# Substitutions in an antibody Fv against a 4Fe-4S dicluster protein

The target is a 4Fe-4S dicluster domain-containing protein from Eubacteriales.

Target sequence: MKLISPDTTKCVKCYACTEVCPMKVIGISASGFPEPKSYAYRLCINCGYCVDICVFDALHHKVRKQRSSDPGAAIRRYEEMKKKRKSEQEIK

Starting Fv, numbered sequentially along each chain: VH: QVQLVQSGAEVKKPGSSVKVSCKASGGTFKYYVYHWVRQAPGQGLEWIGRIVIFNDNTNYNQKFKGRATITADKSTSTAYMELSSLRSEDTAVYYCARGTKKPRNSLDYWGQGTLVTVSS VL: QIQLTQSPSSLSASVGDRVTITCSASSSVKLIYWYQQKPGKAPKAWIYYTSNLESGVPSRFSGSGSGTDYTLTISSLQPEDFATYYCQQSSGMTYTFGGGTKVEIK

Predicted complex (target, then binder):
């Protein structure tokens, strides 16, 4: 059982789940779907942001199995991480 | 209750562009996916594309790639669809529609539609 | 891209009749939806995931099917059911609508 598995009939490959992951343990498979990286089981903190951010309810997590009905926290984290990455790139 | 209010009817010449707006009220705009669907007079529904609001991720019907651009403004809770290089065949009612918050993802709220007429 | 073919394109029936509308996909699909549209109005979500009625949809409506062949059935047609019905699929990254079936009351 993979830590992260997409429902390929619902997933639209927007990759929000890979971007929101604070431990960066979600990669992209050869077919373009999200999948756990080899070290994901060691480093995943089971925060559930990846499941919560998925507006298509396409992502299954072994521990955090359902999207929250209020994904607000996950969306706010995504926005914060996007701002930090942009700011760090501009400094470089 | 969510309401989707679209901009008014437009008359356009061939070769020009149109930008239709869709303002959402009564809910959290960035939690959702917004779709654009058109319907030519006497014809069926045709999907144009969709946008995931929080990250601006878009996808388009192949037929409209290169001509359609879907965007959103989170500060005004407004989605937009711009169609360029207009032809008479683009005469249609253009709808915005919202996907449901829950996993079923049906298009449960629709705007009133915007008639775009393209005539020479 | 998956194509959806609806049959018939239109039909005329009496109040109380059983009406069946078909939707055939060019390849296997998993997520089929139905919409009702009345003249001059935006479509309404009607059936999701093949057989689940949206809130407020009368129990005389039902949906069924799998693979490539799907149906919407009205067990006892009522005057308010006069509308055009569209099937829609969302497999993969694109959405496709059927051509619609116009239901007219005699």

Every structure and binding outcome here comes from computation rather than experiment.

## VH F54R / VL M93W

Problem: Does this candidate gain or lose affinity relative to its parent, the starting design?

Solution: It is predicted to lose a great deal. In the parent, VH Phe54 rests against target Ala16, Ile53, Ile75 and Tyr78, and VL Met93 against target Val12 and Lys13. Charged arginine probably suits the first, hydrophobic patch poorly, but the candidate cannot be placed reliably, and either substitution could be responsible.

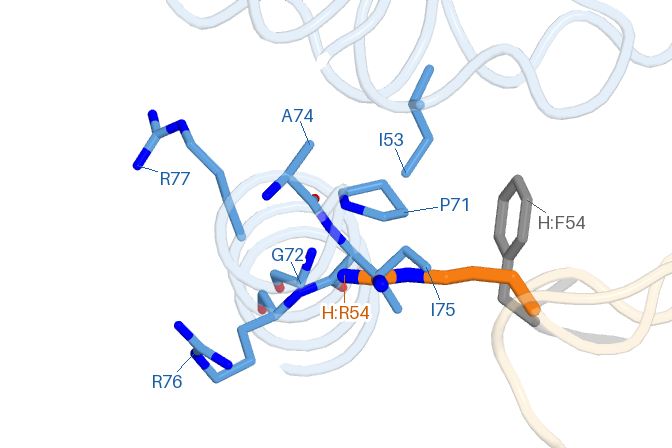
VH F54R, laid onto the parent's pose near target Ile53 and Ile75, with the old side chain gray, the new one orange and target residues blue. The close-ups each come from a single predicted structure, whose polar contacts are dashed; the text counts only contacts that most of the models share.

## VH V33W / VL Y49E

Problem: What does this pair do to affinity?

Solution: It lowers predicted affinity. VH Trp33 meets target Phe56, as valine does, and VL residue 49 only grazes target Lys10 as either tyrosine or glutamate. These contacts leave the loss unexplained.

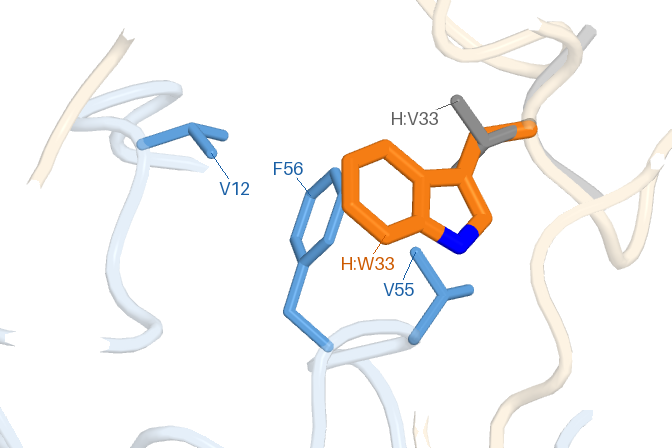
VH V33W beside target Val12, Val55 and Phe56.

## VH P103G / VL M93S

Problem: Which way, if any, does binding move?

Solution: Neither way: predicted binding is about the same, and the parent stays. VH Gly103 trades proline's contact with target Asp57 for a backbone hydrogen bond with target Val55. VL Ser93 still reaches target Val12 and Lys13, suggesting that methionine's length is dispensable.

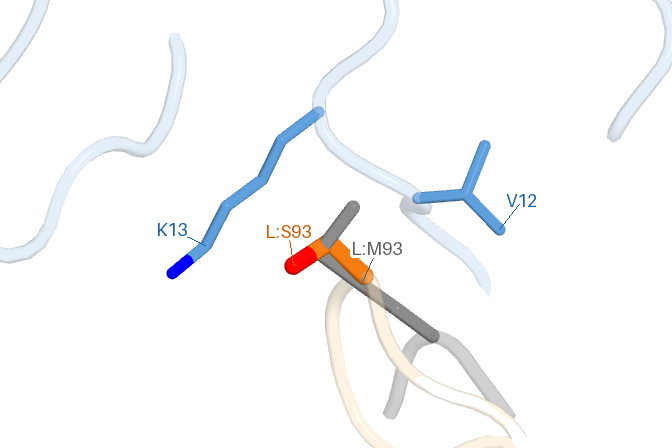
VL M93S beside target Val12 and Lys13.

## VH Y31E / VL G92S

Problem: Is affinity gained or lost against the parent?

Solution: A gain is predicted, and this candidate becomes the parent. VH Glu31 keeps tyrosine's contacts with target Pro71 and Ile75, loses target Gly72, and sits near the like-charged target Asp70, normally a drawback. VL Ser92, like glycine, only brushes the target loop around Cys11 and Val12. Neither change obviously explains the gain.

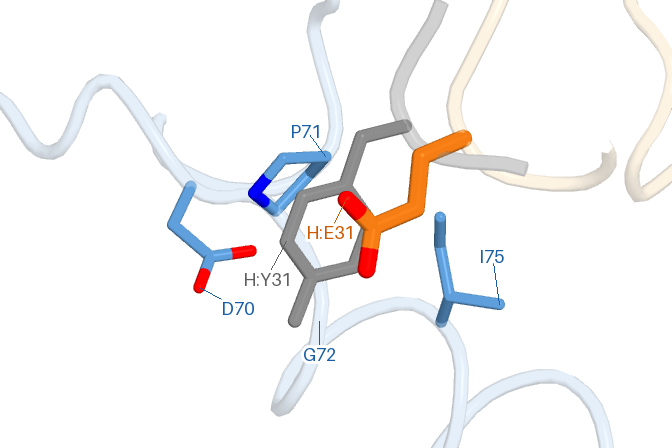
VH Y31E near target Asp70, Pro71, Gly72 and Ile75.

## VH F54N/K102F

Problem: How do these substitutions affect affinity?

Solution: They lower it sharply in the model, and the Fv binds in a different pose. VH Asn54 leaves the hydrophobic patch and merely grazes target Val12. In the parent, VH Lys102 hydrogen-bonds to the target backbone at Val51, Asp52 and Cys54. A phenylalanine side chain cannot do so, and lies against target Val12, Cys14 and Phe56 instead. Both losses plausibly matter.

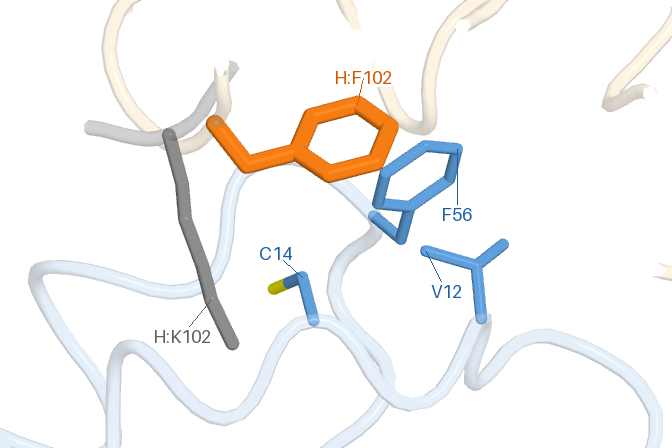
VH K102F near target Val12, Cys14 and Phe56, with the parent laid onto the new pose.

## VL S92D

Problem: In which direction, if any, does binding change?

Solution: Downward: predicted binding deteriorates. VL Ser92 lightly touches target Thr8, Cys11, Val12, Lys13 and Phe33, whereas aspartate finds no lasting partner. VH Lys102 also loses its hydrogen bonds to the target backbone, so the added charge may unsettle the wider interface.

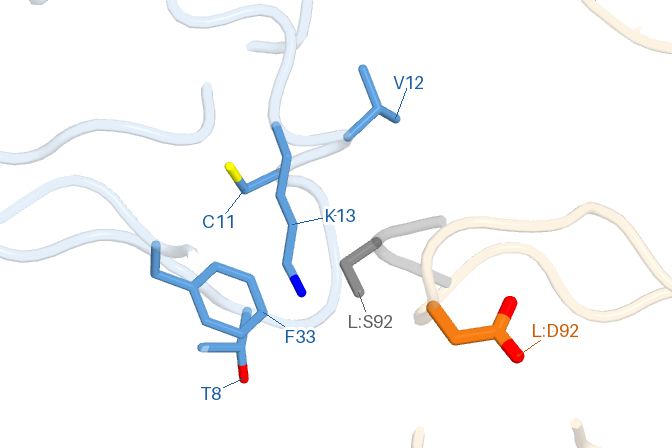
VL S92D near target Thr8, Cys11, Val12, Lys13 and Phe33.

## VH R50I/N55V

Problem: Does this candidate gain or lose affinity?

Solution: A large loss is predicted, with no dependable bound arrangement. In the parent, VH Arg50 hydrogen-bonds to the backbone of target Val12, and VH Asn55 leans on target Tyr78. Neither new side chain can form hydrogen bonds, a possible cause, though their effects cannot be separated.

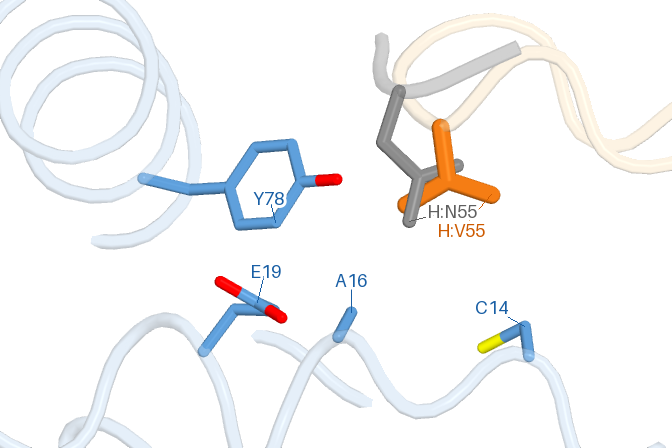
VH N55V near target Cys14, Ala16, Glu19 and Tyr78.

## VH R104P

Problem: What does this substitution do to affinity?

Solution: It raises predicted affinity greatly, giving a new parent. VH Arg104 has no stable target contact, while proline nestles against target Lys10, Val12 and Phe56. Its compact ring probably suits this largely nonpolar surface and may stiffen CDR-H3.

The pose shifts too. VH Asn55 gains a hydrogen bond to the backbone of target Cys14, and VL Lys30 one to target Thr8. VH Lys102 forms a salt bridge with target Asp57 while losing its bond to target Val51, and VH Glu31 parts from target Asp70 and Ile75.

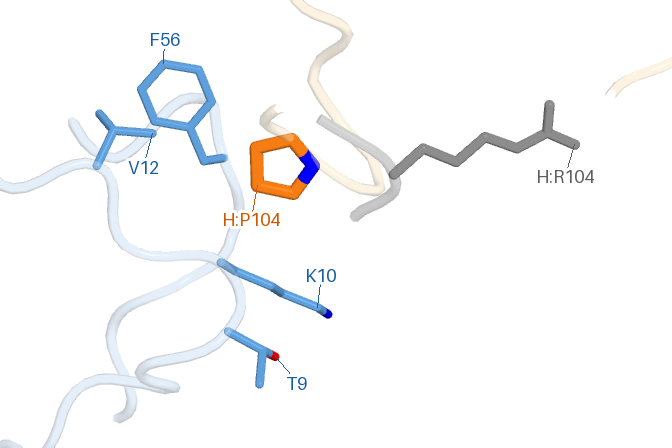
VH R104P near target Lys10, Val12 and Phe56, with the parent laid onto the new pose.

## VL S92G/M93S

Problem: Which way, if any, does binding go?

Solution: Upward: predicted binding improves, and both substitutions carry forward. Restored VL Gly92 skims target Cys11 and Val12 as well as Lys13, while VL Ser93 keeps methionine's contact with that lysine. New hydrogen bonds link the VL Ser91 backbone to target Lys13 and VH Asn55 to target Glu19. Together, the smaller residues may let CDR-L3 settle more comfortably.

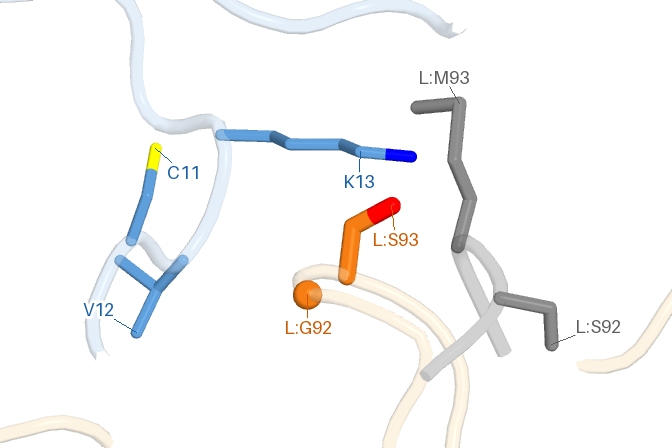
VL S92G/M93S near target Cys11, Val12 and Lys13, with the parent laid onto the new pose.

## VH N105L / VL S93W

Problem: Is affinity gained or lost with this pair?

Solution: The model predicts a loss. VH Leu105 touches target Thr9 and Val12 but gives up asparagine's hydrogen bond to the Thr9 backbone. VL Trp93 only brushes target Lys13 and Ser31, where serine sits against the lysine. The salt bridge to target Asp57 also goes, so added bulk seems a poor trade for polar contacts.

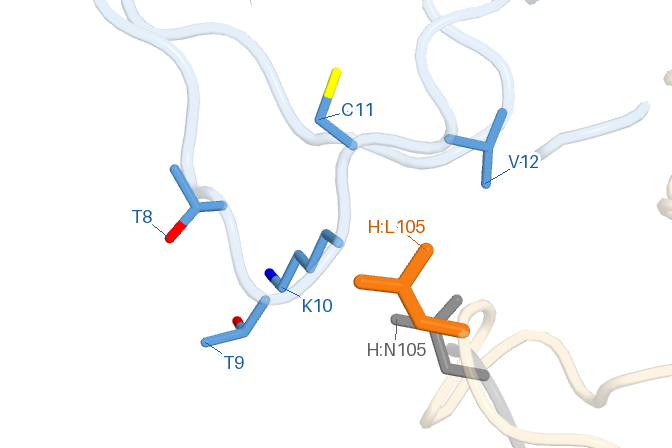
VH N105L beside the target loop from Thr8 to Val12.

## VH R50W/N55L

Problem: What happens to affinity with these substitutions?

Solution: Predicted affinity falls steeply, and the pose shifts. VH Trp50 lies against target Val12 and Phe56 without arginine's bond to the Val12 backbone. VH Leu55 contacts target Cys14, Ala16 and Tyr78 but loses asparagine's hydrogen bonds to target Cys14 and Glu19. As with VH R50I/N55V, hydrophobic replacements apparently cannot stand in for this polar pair.

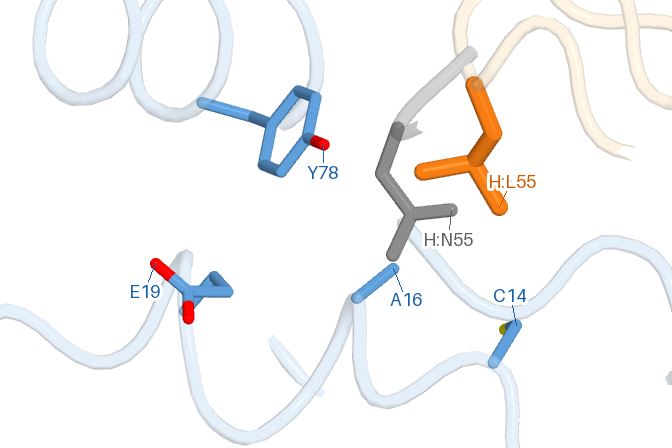
VH N55L among target Cys14, Ala16, Glu19 and Tyr78.

## VH F54V / VL G92N

Problem: What is the direction of any change in binding?

Solution: Steeply downward, by prediction. VH Val54 retains target Ile53 and Ile75 but no longer reaches Ala16 or Tyr78, suggesting that this patch needs size as well as hydrophobicity. VL Asn92 loses glycine's light contacts and may share the blame. Salt bridges to target Glu79 and Asp57 also disappear.

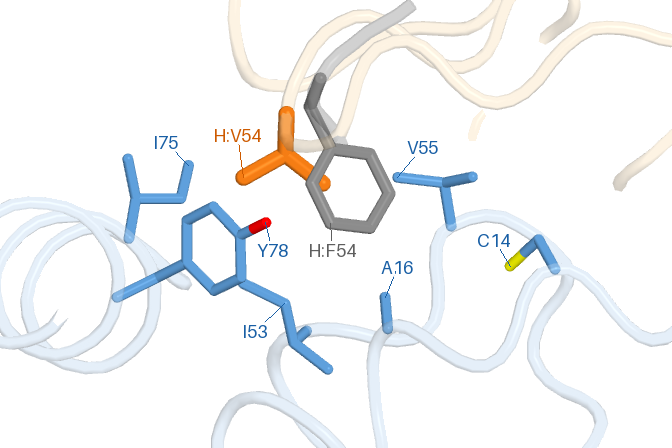
VH F54V among target Ala16, Ile53, Ile75 and Tyr78.

## VL G92L

Problem: Does this candidate gain or lose affinity against the parent?

Solution: It loses predicted affinity. Where glycine skims target Cys11, Val12 and Lys13, VL Leu92 grazes only the lysine. VL Ser93 gains a hydrogen bond to the backbone of target Cys11, but those from VL Ser91 to target Lys13 and VH Asn55 to target Glu19 vanish. The larger side chain probably disturbs how the loop sits.

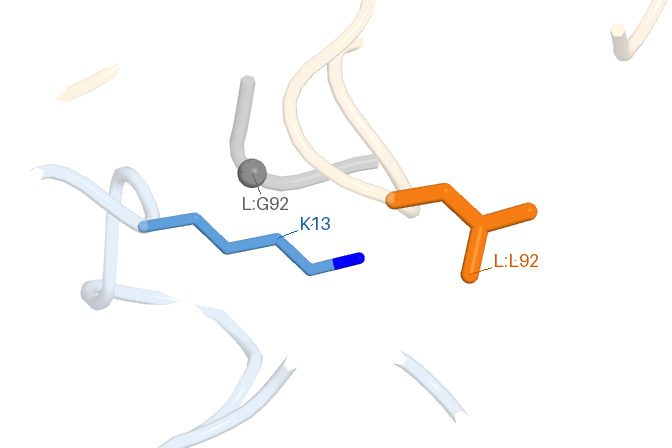
VL G92L beside target Lys13, with the parent laid onto the new pose.

## VH V52I / VL S93L

Problem: What do these substitutions do to affinity?

Solution: They lower computed affinity greatly. VH Ile52 adds target Val55 and Phe56 to valine's contact with Cys14, while VL residue 93 moves from target Lys13 to Val12. The pose shifts, and VH Arg50 and Asn55 lose their hydrogen bonds to the target backbone. Extra bulk at either site may push the Fv out of register.

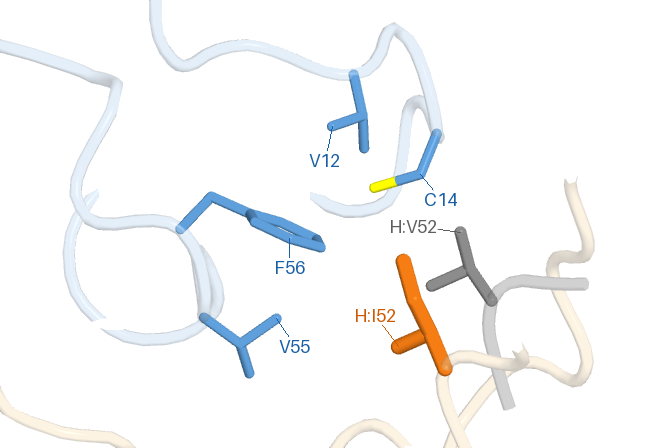
VH V52I near target Val12, Cys14, Val55 and Phe56.

## VH E31R/N55V

Problem: Does binding move up, down or not at all?

Solution: Predicted binding drops sharply, and no trustworthy pose emerges. In the parent, VH Glu31 touches target Pro71, while VH Asn55 hydrogen-bonds to target Glu19 and the Cys14 backbone. Valine's side chain cannot make those bonds, a plausible cause, though the arginine may contribute too.

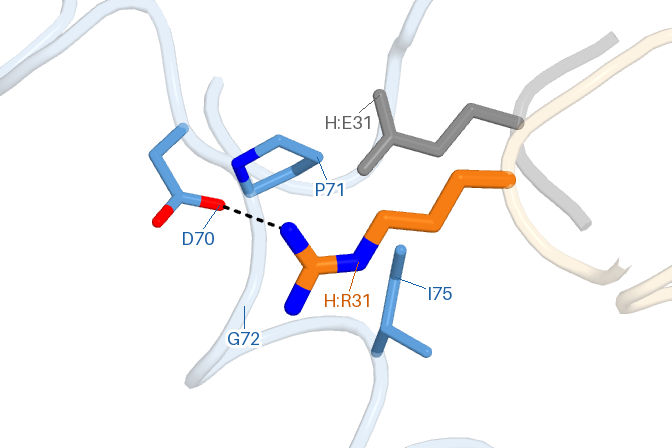
VH E31R near target Asp70, Pro71, Gly72 and Ile75.

## The best design and what the target wants

The best design carries VH Y31E/R104P and VL M93S. It is predicted to bind far better than the start, with a confidently modelled interface.

Final sequence: VH: QVQLVQSGAEVKKPGSSVKVSCKASGGTFKEYVYHWVRQAPGQGLEWIGRIVIFNDNTNYNQKFKGRATITADKSTSTAYMELSSLRSEDTAVYYCARGTKKPPNSLDYWGQGTLVTVSS VL: QIQLTQSPSSLSASVGDRVTITCSASSSVKLIYWYQQKPGKAPKAWIYYTSNLESGVPSRFSGSGSGTDYTLTISSLQPEDFATYYCQQSSGSTYTFGGGTKVEIK

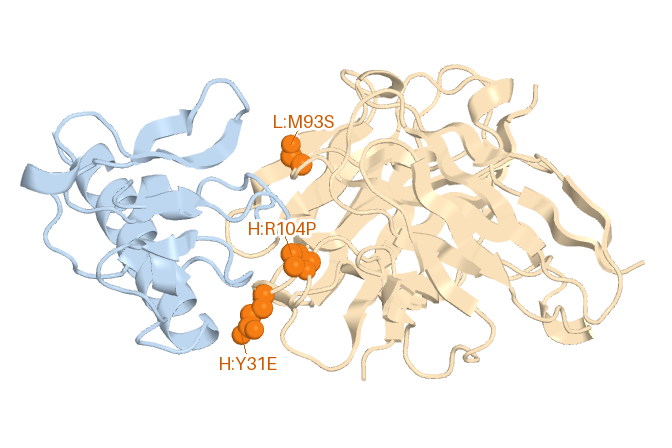
The whole final complex, with the target pale blue, the binder pale orange and side chains that differ from the start as orange spheres.

The predictions favor proline at VH 104, against target Lys10 and Phe56, the only gain traced to a single substitution. They also favor keeping the large aromatic VH Phe54 on target Ala16, Ile53, Ile75 and Tyr78, although it is only ever replaced alongside another residue.

Around these nonpolar contacts, the favored side chains are polar. VH Arg50, Asn55 and Asn105 hydrogen-bond to the target backbone at Val12, Cys14 and Thr9, respectively, while VH Lys30 and Lys102 pair with target Glu79 and Asp57. Beside target Lys13, the small VL Gly92 and Ser93 fare best together.

The models argue against aspartate or leucine at VL 92. Paired substitutions also caution against extra bulk at VH 33, VH 52 or VL 93, and against trading hydrogen-bonding side chains for hydrophobic ones, even when those add packing.